Editing a minibinder against a Chitinophagaceae DUF302 protein

The site on this DUF302 domain-containing protein from Chitinophagaceae posed a mixed chemical problem: a patch of nonpolar side chains lay among lysines, glutamates and glutamines. A binder had to cover the greasy surface while leaving the polar groups either water or a partner. All structures and effects on binding described here were computed rather than measured.

Target sequence: MEQLITIASYASFKTTLEKVISLIKKKKFTIFAQIDHAAEAAKEGLSLRPTMLILFGNPQIGTVLMQEQQSVGIDLPAKILIWEAATGKTWLSYNLMGSLKAKHQVGEEGNGILRKIEKIVSGICKEASGT

Starting minibinder, 83 residues: SLKEEIRRVLERARRYGPVLGKRPMERVERLEELLREVDPDDEDMKELILESLKLLLRRYKREARESGEEEEVEEDEEEIAED

The predicted pose of the binder on its target:
């Protein structure tokens, strides 16, 4: 079962988001999408506190995984959610990838890649959080 | 060392590339380019690239076996190891 990890940021929403994007780019990942949930809510006349989902990865690495088990593509690319709570506190959330081996019947080498992606995502979140 | 392991895997993958064609070689080259662009002190990114190369190499070995070329590539690797 996939687990959601949520950690607190010591910085504002804006600063935390800028750090996440900067770190993703420094690691030479591609940002495939930025989904601004608050902006989408505003288009419907609804109010949502800042909530940004960033989808990112490397197409070469993602393709190697999907060539082994194409269904892994439902769980790729990596993603980080940056959001602001009612208290004004900024949080980062991401999914652990430990269950994906069994879910998709991924071999040991492919699982090694998934676990390394998870470690890198965790590191980006921790660094962006100020911890 | 991680640097030496990456070098060995790259050398081995490059030998399978010419046997299997241009597109397999281009994939190795793009991962090598990524390795040059990432922070040389970023061990996690280097390990990610290495694990991706290992999986790609396994795929190339399988493809070479299915085409009948695997034995030629393995003989060349033995010569390199002796040096």
């Amino acid at each position: 079962m996939e687990q959601l990890i949520t950690i607190a940021s010591y910085a504002s929403f804006k600063t935390t988001l800028e750090k996440v994007i900067s770190l993703i780019k420094k690691k030479k990942f591609t940002i495939f999408a930025q989904i601004d949930h608050a902006a989408e809510a505003a288009k419907e006349g609804l109010s949502l506190r800042p909530t940004m989902l960033i989808l990112f990865g490397n197409p070469q690495i993602g393709t190697v995984l999907m060539q082994e088990q194409q269904s892994v593509g439902i769980d790729l690319p990596a993603k980080i959610l940056i959001w602001e709570a009612a208290t004004g506190k900024t949080w980062l959330s991401y999914n652990l990838m430990g269950s994906l081996k069994a879910k998709h019947q991924v071999g040991e080498e492919g699982n090694g890649i998934l676990r390394k992606i998870e470690k890198i995502v965790s590191g980006i979140c921790k660094e962006a959080s100020g911890t | 060392s991680l640097k030496e392991e990456i070098r060995r895997v790259l050398e081995r993958a490059r030998r399978y590339g010419p046997v299997l064609g241009k597109r397999p070689m281009e994939r190795v080259e793009r991962l090598e380019e990524l390795l040059r662009e990432v922070d040389p002190d970023d061990e996690d990114m280097k390990e990610l690239i290495l694990e991706s190369l290992k999986l790609l190499l396994r795929r190339y070995k399988r493809e070479a076996r299915e085409s009948g070329e695997e034995e030629e590539v393995e003989e060349d690797e033995e010569e390199i190891a002796e040096d």

At the start, binder Met45, Leu48 and Leu55, on helix 3, lay across target Phe29, Ile61, Val64, Ile113 and Ile120. Nearby acidic binder residues paired with target lysines, and binder helix 2 reached target Lys28, Gln60 and Gln67. Each step applied two script-chosen edits to the running best, the best binder up to that point.

In step 1, the p.Pro18Lys + p.Ser52Thr change, swapped into the starting design, boosted predicted binding. On binder helix 3, Ser52 had only grazed the target, whereas Thr52 rested against target Ile61 and Val64. Binder Arg59 also gained a hydrogen bond to the backbone of that valine. Threonine's extra methyl group plausibly suited the nonpolar surface, but the helix 1 edit could have helped indirectly, although position 18 had no lasting target contact. Both edits were carried forward.

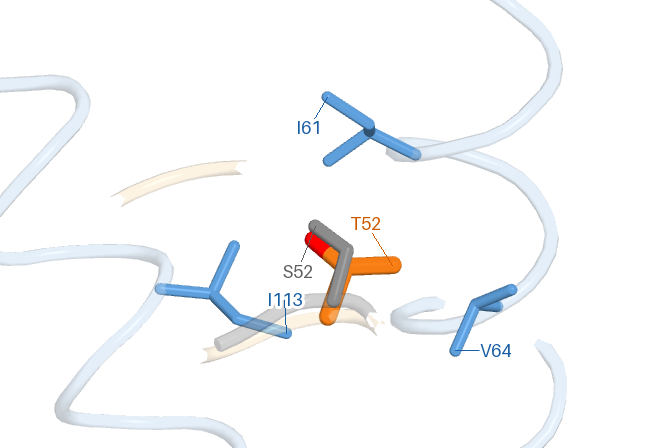
The p.Ser52Thr edit, with the old side chain in gray, the new one in orange, and target Ile61, Val64 and Ile113 in blue. Throughout, dashed lines are the polar contacts of just the one model drawn; the discussion ignores those that don't recur across predictions.

Carrying p.Glu51Asp + p.Arg58Lys in step 2, the binder was predicted to bind much like the running best. Both helix 3 edits preserved charge. The shorter Asp51 largely withdrew from target Gly112 and Ile113, while Lys58 maintained the salt bridge to target Glu109, suggesting that the glutamate's contacts mattered little. Neither edit was kept.

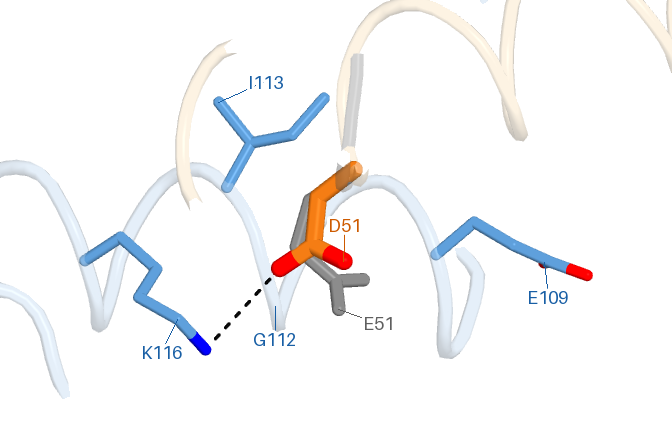
The p.Glu51Asp edit beside target Glu109, Gly112, Ile113 and Lys116.

Introducing p.Leu48Val + p.Arg58Met in step 3 brought a decline in predicted binding. Binder Leu48 had sat in the middle of the nonpolar patch, and the smaller valine no longer reached target Phe29, Ile113 or Ile117. Binder Met58 touched target Glu109 but could not form a salt bridge. Either loss might have been responsible, and the pair was dropped.

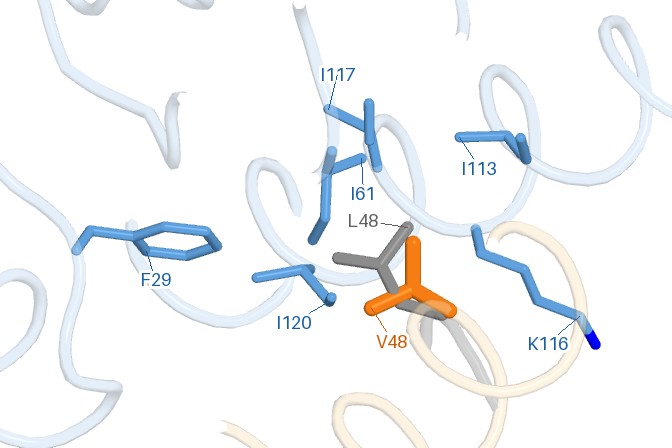
The p.Leu48Val edit among target Phe29, Ile61, Ile113, Lys116, Ile117 and Ile120.

Model output for step 4, p.Glu47Arg + p.Glu51Arg, was essentially unaltered binding. On binder helix 3, position 47 lost its salt bridge to target Lys116 but stayed against it, and Arg51 met target Gly112 and Ile113 as glutamate had. Binder Arg59 added contact with target Glu68. Negative charge seemed dispensable at both edited positions, and the running best stood.

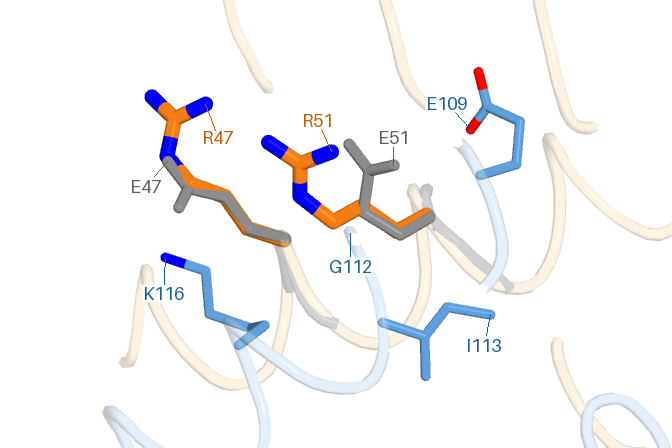
The p.Glu47Arg + p.Glu51Arg edits near target Glu109, Gly112, Ile113 and Lys116.

Swapped into the running best in step 5, p.Arg27Ser + p.Glu47Leu did not appreciably alter computed binding. On binder helix 2, Ser27 gave up arginine's hydrogen bond to target Gln67. Binder Leu47 lay along target Lys116 without a charge pair, and binder Leu56 settled against target Val64. The lost polar links may have been worth little, as is common where water competes for them. The edits were set aside.

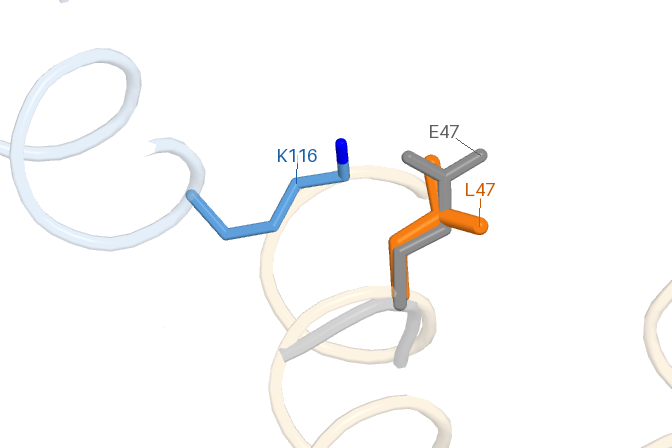
The p.Glu47Leu edit next to target Lys116.

With p.Asp42Gln + p.Asp44Trp in step 6, the binder was expected to bind far worse than the running best. Binder Asp42, in the loop before helix 3, had paired with target Lys27, and Asp44, early in that helix, with target Lys119. Both salt bridges disappeared. The tryptophan leaned on target Lys27 and Ile120, apparently a poor exchange for acids facing lysines, though the two edits' effects could not be separated. Both were discarded.

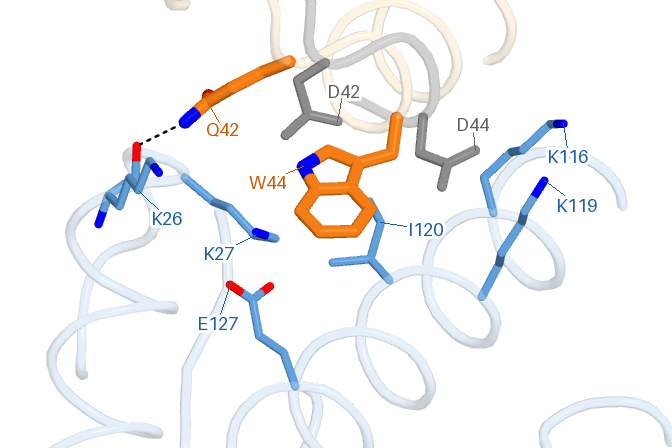
The p.Asp42Gln + p.Asp44Trp edits with target residues including Lys26, Lys27, Lys119 and Ile120.

Step 7 introduced p.Val38Asp + p.Glu51Tyr, and the result was a decline in modelled binding. In the binder loop, Asp38 formed a salt bridge to target Lys28, which valine had only brushed. Binder Tyr51 retained contact with target Gly112 and Ile113 and added Lys116, and binder Leu34 and Leu55 gained contacts too. These gains did not explain the decline, and the pair was not kept.

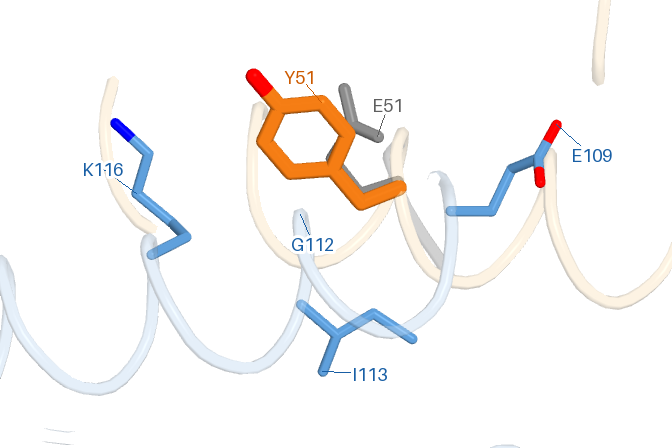
The p.Glu51Tyr edit beside target Glu109, Gly112, Ile113 and Lys116.

For p.Glu47Ile + p.Leu56Tyr, step 8, the prediction was about the same binding. Tyr56, on binder helix 3, covered target Val64 and hydrogen-bonded to the backbone of target Gln60, while binder helix 2 made additional contacts. However, Ile47 gave up the salt bridge to target Lys116, and binder Leu48 and Glu51 lost touch with target Ile113. Gains and losses may have cancelled, and the running best remained.

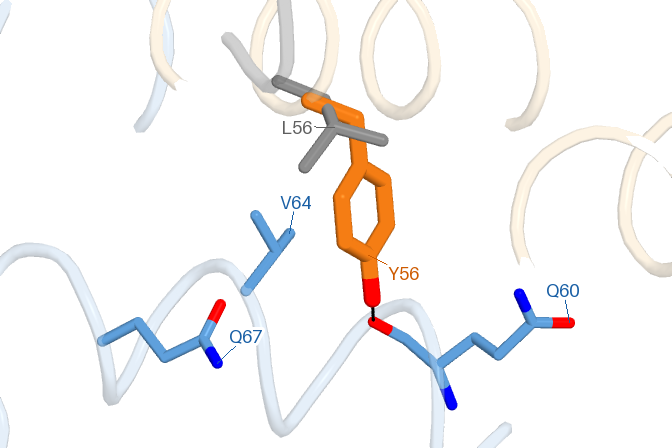
The p.Leu56Tyr edit near target Gln60, Val64 and Gln67.

Placed in the running best in step 9, p.Glu37Gln + p.Val38Ile left predicted binding about where it was. Both new side chains, where binder helix 2 gave way to the loop, rested on target Lys28, which their predecessors had scarcely reached. Closer contact with this flexible lysine seemed to offer little, and neither edit was retained.

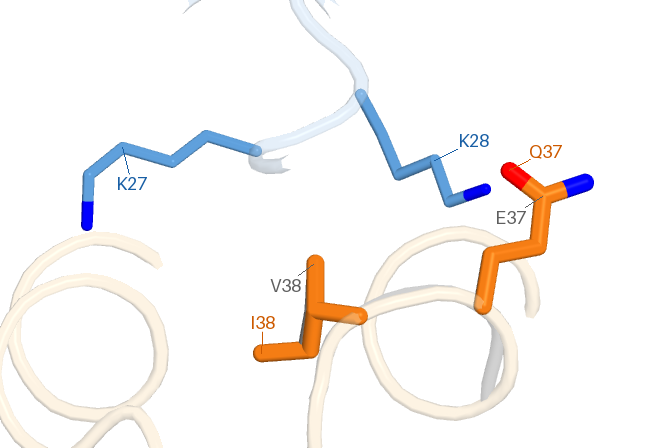
The p.Glu37Gln + p.Val38Ile edits beside target Lys27 and Lys28.

Bearing p.Leu48Tyr + p.Leu56Val in step 10, the binder was computed to bind like the running best. Binder Tyr48 touched the same target residues as leucine, including Phe29, Ile61 and Ile120, and binder Val56 made firmer contact with target Val64. The patch appeared able to accommodate a ring, at least alongside this second edit. The pair was not adopted.

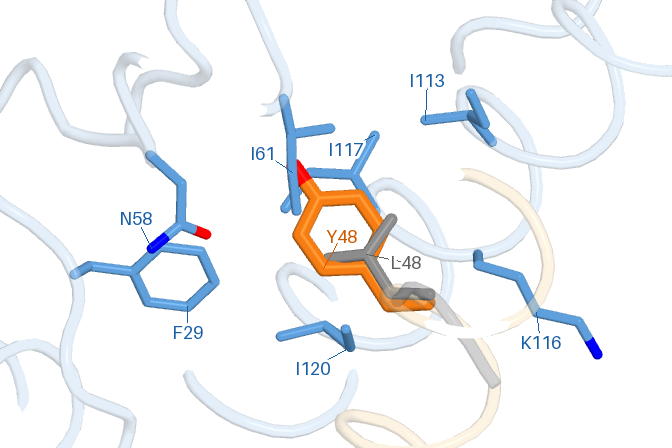
The p.Leu48Tyr edit among target residues including Phe29, Ile61, Ile113, Ile117 and Ile120.

Introducing p.Arg30Leu + p.Met45Asp in step 11 gave a large decline in predicted binding. Binder Asp45 formed a salt bridge to target Lys27 but lost methionine's contact with target Phe29. A carboxylate is costly to strip of water and probably suited this nonpolar spot badly. Leu30, on binder helix 2, also drew back from target Gln60, and binder Arg59 lay less closely against target Gln67, so the cause may have been shared. Both edits were dropped.

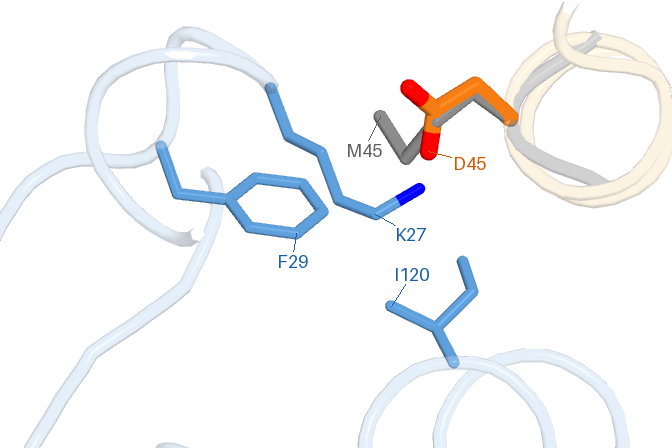
The p.Met45Asp edit beside target Lys27, Phe29 and Ile120.

Model output for step 12, p.Glu51Ala + p.Arg59Tyr, was improved binding. On binder helix 3, Arg59 had hydrogen-bonded to target Gln67 and the Val64 backbone and formed a salt bridge with target Glu68. Tyr59 lay against all of these residues and hydrogen-bonded to the backbones of Val64 and Glu68. Binder Ala51 touched target Lys116 in place of Gly112 and Ile113.

A rigid ring with a polar tip plausibly fitted this stretch of target helix well enough to outweigh losses elsewhere, including the salt bridge from binder Glu47, though neither edit was tested alone. Both were carried forward into the new running best.

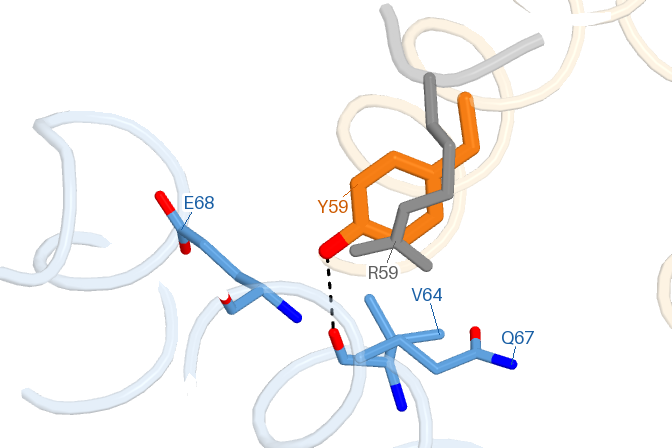
The p.Arg59Tyr edit against target Val64, Gln67 and Glu68.

Swapped into that design in step 13, p.Leu55Ala + p.Tyr60Phe did not noticeably change expected binding. Binder Ala55 only skimmed target Val64, Glu109 and Ile113, where leucine had made close contact, and binder position 60, also on helix 3, had no lasting contact in either form. Binder Leu48 and Ala51 picked up target Ile113, perhaps compensating. The edits were left behind.

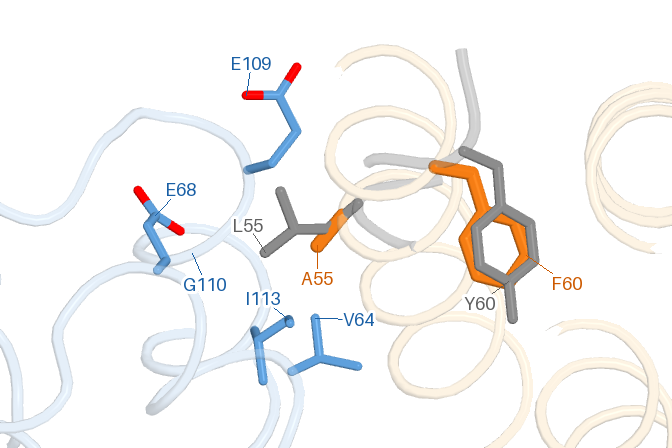
The p.Leu55Ala + p.Tyr60Phe edits with target Val64, Glu68, Glu109, Gly110 and Ile113.

Carrying p.Arg30Val + p.Glu47Phe in step 14, the binder was predicted to bind worse than the running best. Val30 still met target Gln60 and Phe47 still met target Lys116, while neighbouring contacts were both gained and lost, leaving no clear explanation. Valine's low preference for helices was one possible cause. The pair was rejected.

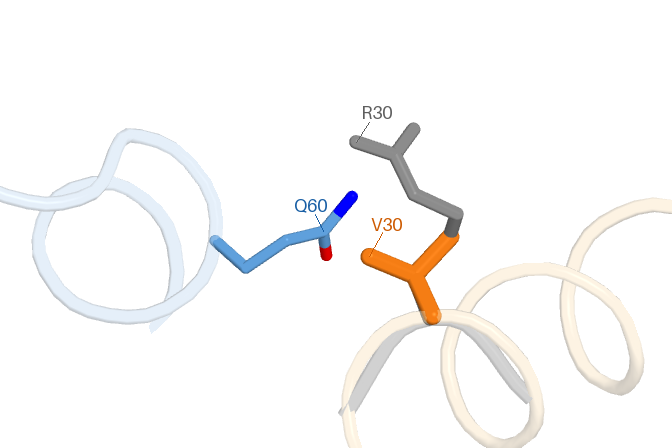
The p.Arg30Val edit next to target Gln60.

Step 15 introduced p.Leu31Ile + p.Leu48Phe, and computed binding fell steeply. Binder Phe48 kept all of leucine's partners and added target Ile113, while Ile31, on binder helix 2, pulled away from target Gln60. Binder Asp44 lost contact with target Ile120, and binder Tyr59 lost its hydrogen bond to target Val64. Since tyrosine had been tolerated at position 48, ring size alone was an unlikely cause, and the pair may instead have shifted how the helices sat. Neither edit was kept.

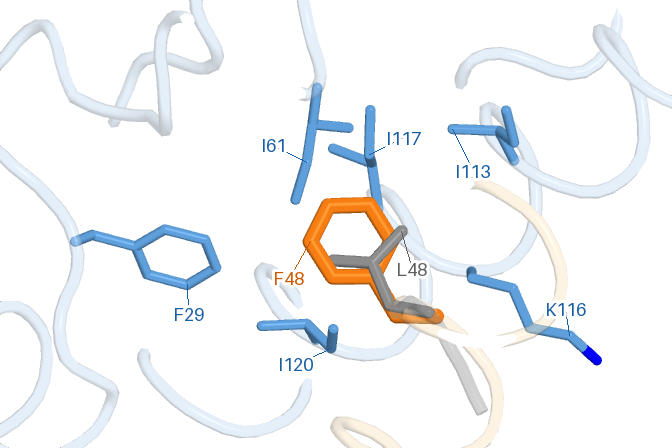
The p.Leu48Phe edit among target Phe29, Ile61, Ile113, Lys116, Ile117 and Ile120.

The prediction for p.Val38Trp + p.Tyr59Ser, step 16, was severely impaired binding. Trp38, in the binder loop, touched target Lys28 as valine had. Binder Ser59 made no lasting contact, forfeiting the ring's coverage of target Val64, Gln67 and Glu68 along with the backbone hydrogen bonds. That loss was the likelier cause, although the bulky tryptophan could have contributed. The running best was unchanged.

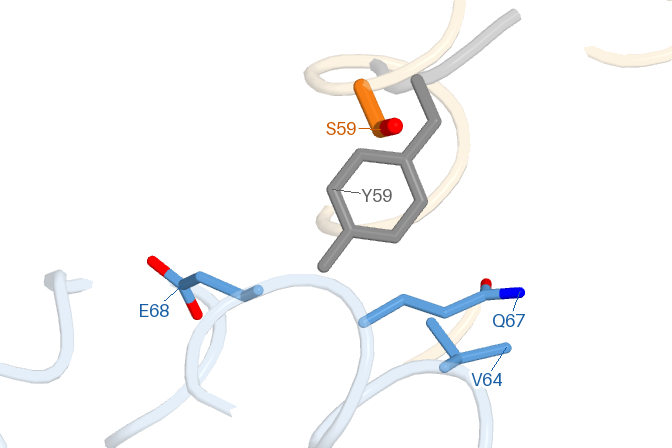
The p.Tyr59Ser edit near target Val64, Gln67 and Glu68.

Made in the running best in step 17, the p.Met45Asp + p.Ala51Glu change greatly impaired modelled binding. Binder Asp45 again paired with target Lys27, this time at the cost of contact with both target Phe29 and Ile120. Binder Glu51 returned to target Gly112 and Ile113. A second large decline with a different companion edit strengthened the inference that aspartate was a poor substitute for Met45. The pair was discarded.

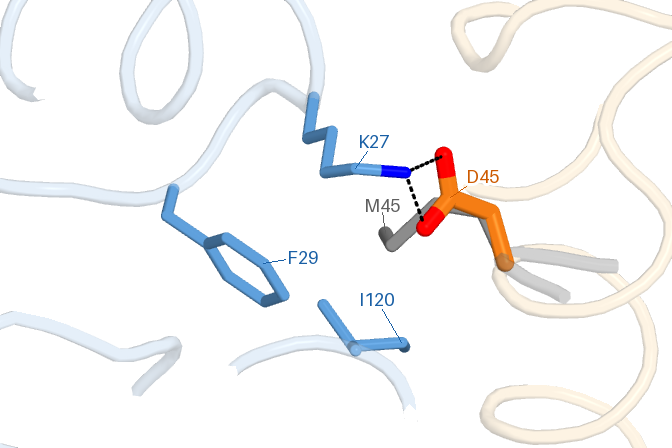
The p.Met45Asp edit with target Lys27, Phe29 and Ile120.

With p.Asp44Glu + p.Leu48Asn in step 18, the binder was expected to bind far worse than the running best. Binder Glu44 preserved the salt bridge to target Lys119 but left target Ile120. Binder Asn48 lost target Phe29, Ile61 and Ile117. A short polar amide in the middle of the greasy patch probably accounted for much of the damage, though it was not tested alone. Both edits were dropped.

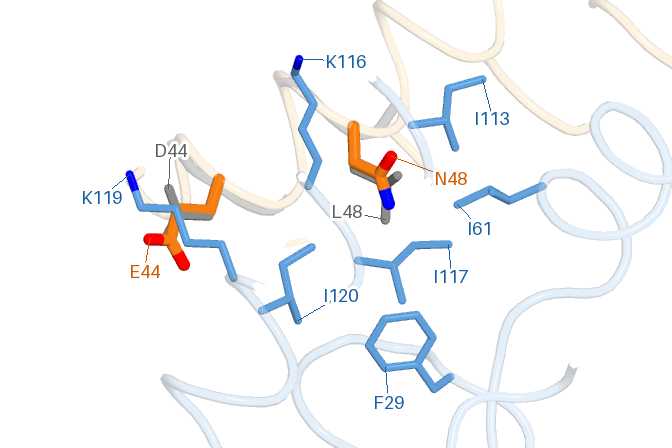
The p.Asp44Glu + p.Leu48Asn edits among target residues including Phe29, Ile61, Ile117, Lys119 and Ile120.

Introducing p.Glu47Arg + p.Leu55Met in step 19 produced no real shift in predicted binding. Binder Arg47 stayed against target Lys116. Binder Met55 kept leucine's partners and extended to target Glu68 and Gly110, while the ring of binder Tyr59 eased off that glutamate. The longer reach may simply have redistributed contact, and the edits were not adopted.

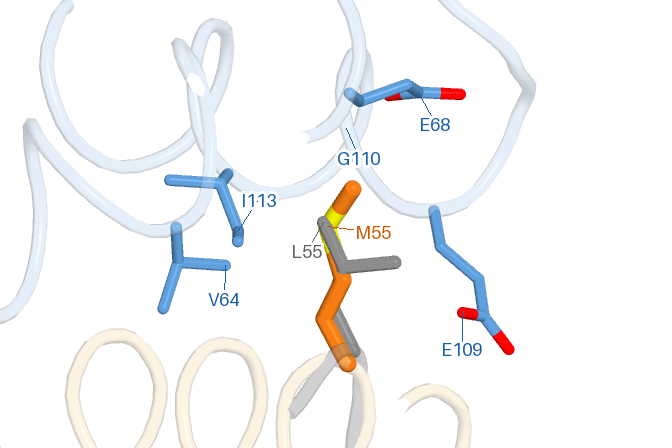
The p.Leu55Met edit beside target Val64, Glu68, Glu109, Gly110 and Ile113.

The best design overall came from step 12 and carried p.Pro18Lys + p.Glu51Ala + p.Ser52Thr + p.Arg59Tyr. It was predicted to bind better than the starting design, and its interface was modelled with confidence.

Final sequence: SLKEEIRRVLERARRYGKVLGKRPMERVERLEELLREVDPDDEDMKELILATLKLLLRYYKREARESGEEEEVEEDEEEIAED

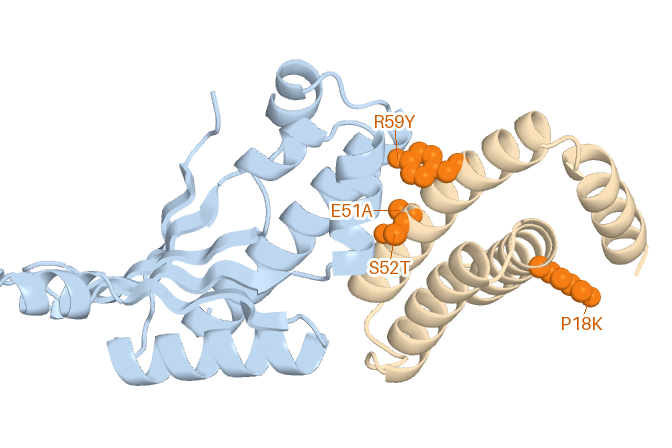
The whole final complex, with the target in pale blue, the binder in pale orange and the side chains that differ from the start as orange spheres.

The predictions favored a binder whose helix 3 covered the target's nonpolar patch with Met45 and Leu48, both reaching target Phe29 and Ile120, and with Thr52 against target Ile61 and Val64. At one end, they favored acidic binder residues at positions 42 and 44, facing target Lys27 and Lys119. At the other, they favored a tyrosine at binder position 59, combining ring contact with hydrogen bonds to the target backbone. Because edits came in pairs, each of these preferences remained an inference.

Binder positions 47, 51, 55 and 56 accepted varied side chains in at least some pairings, and an extra contact or salt bridge was no guarantee of better predicted binding. The changes to avoid were short polar or charged residues at binder positions 45 and 48, removal of both acids at 42 and 44, and a side chain at 59 too small to reach the target. Binder Arg30 and Leu31 also seemed best left alone, since every pair that replaced either was predicted to weaken binding.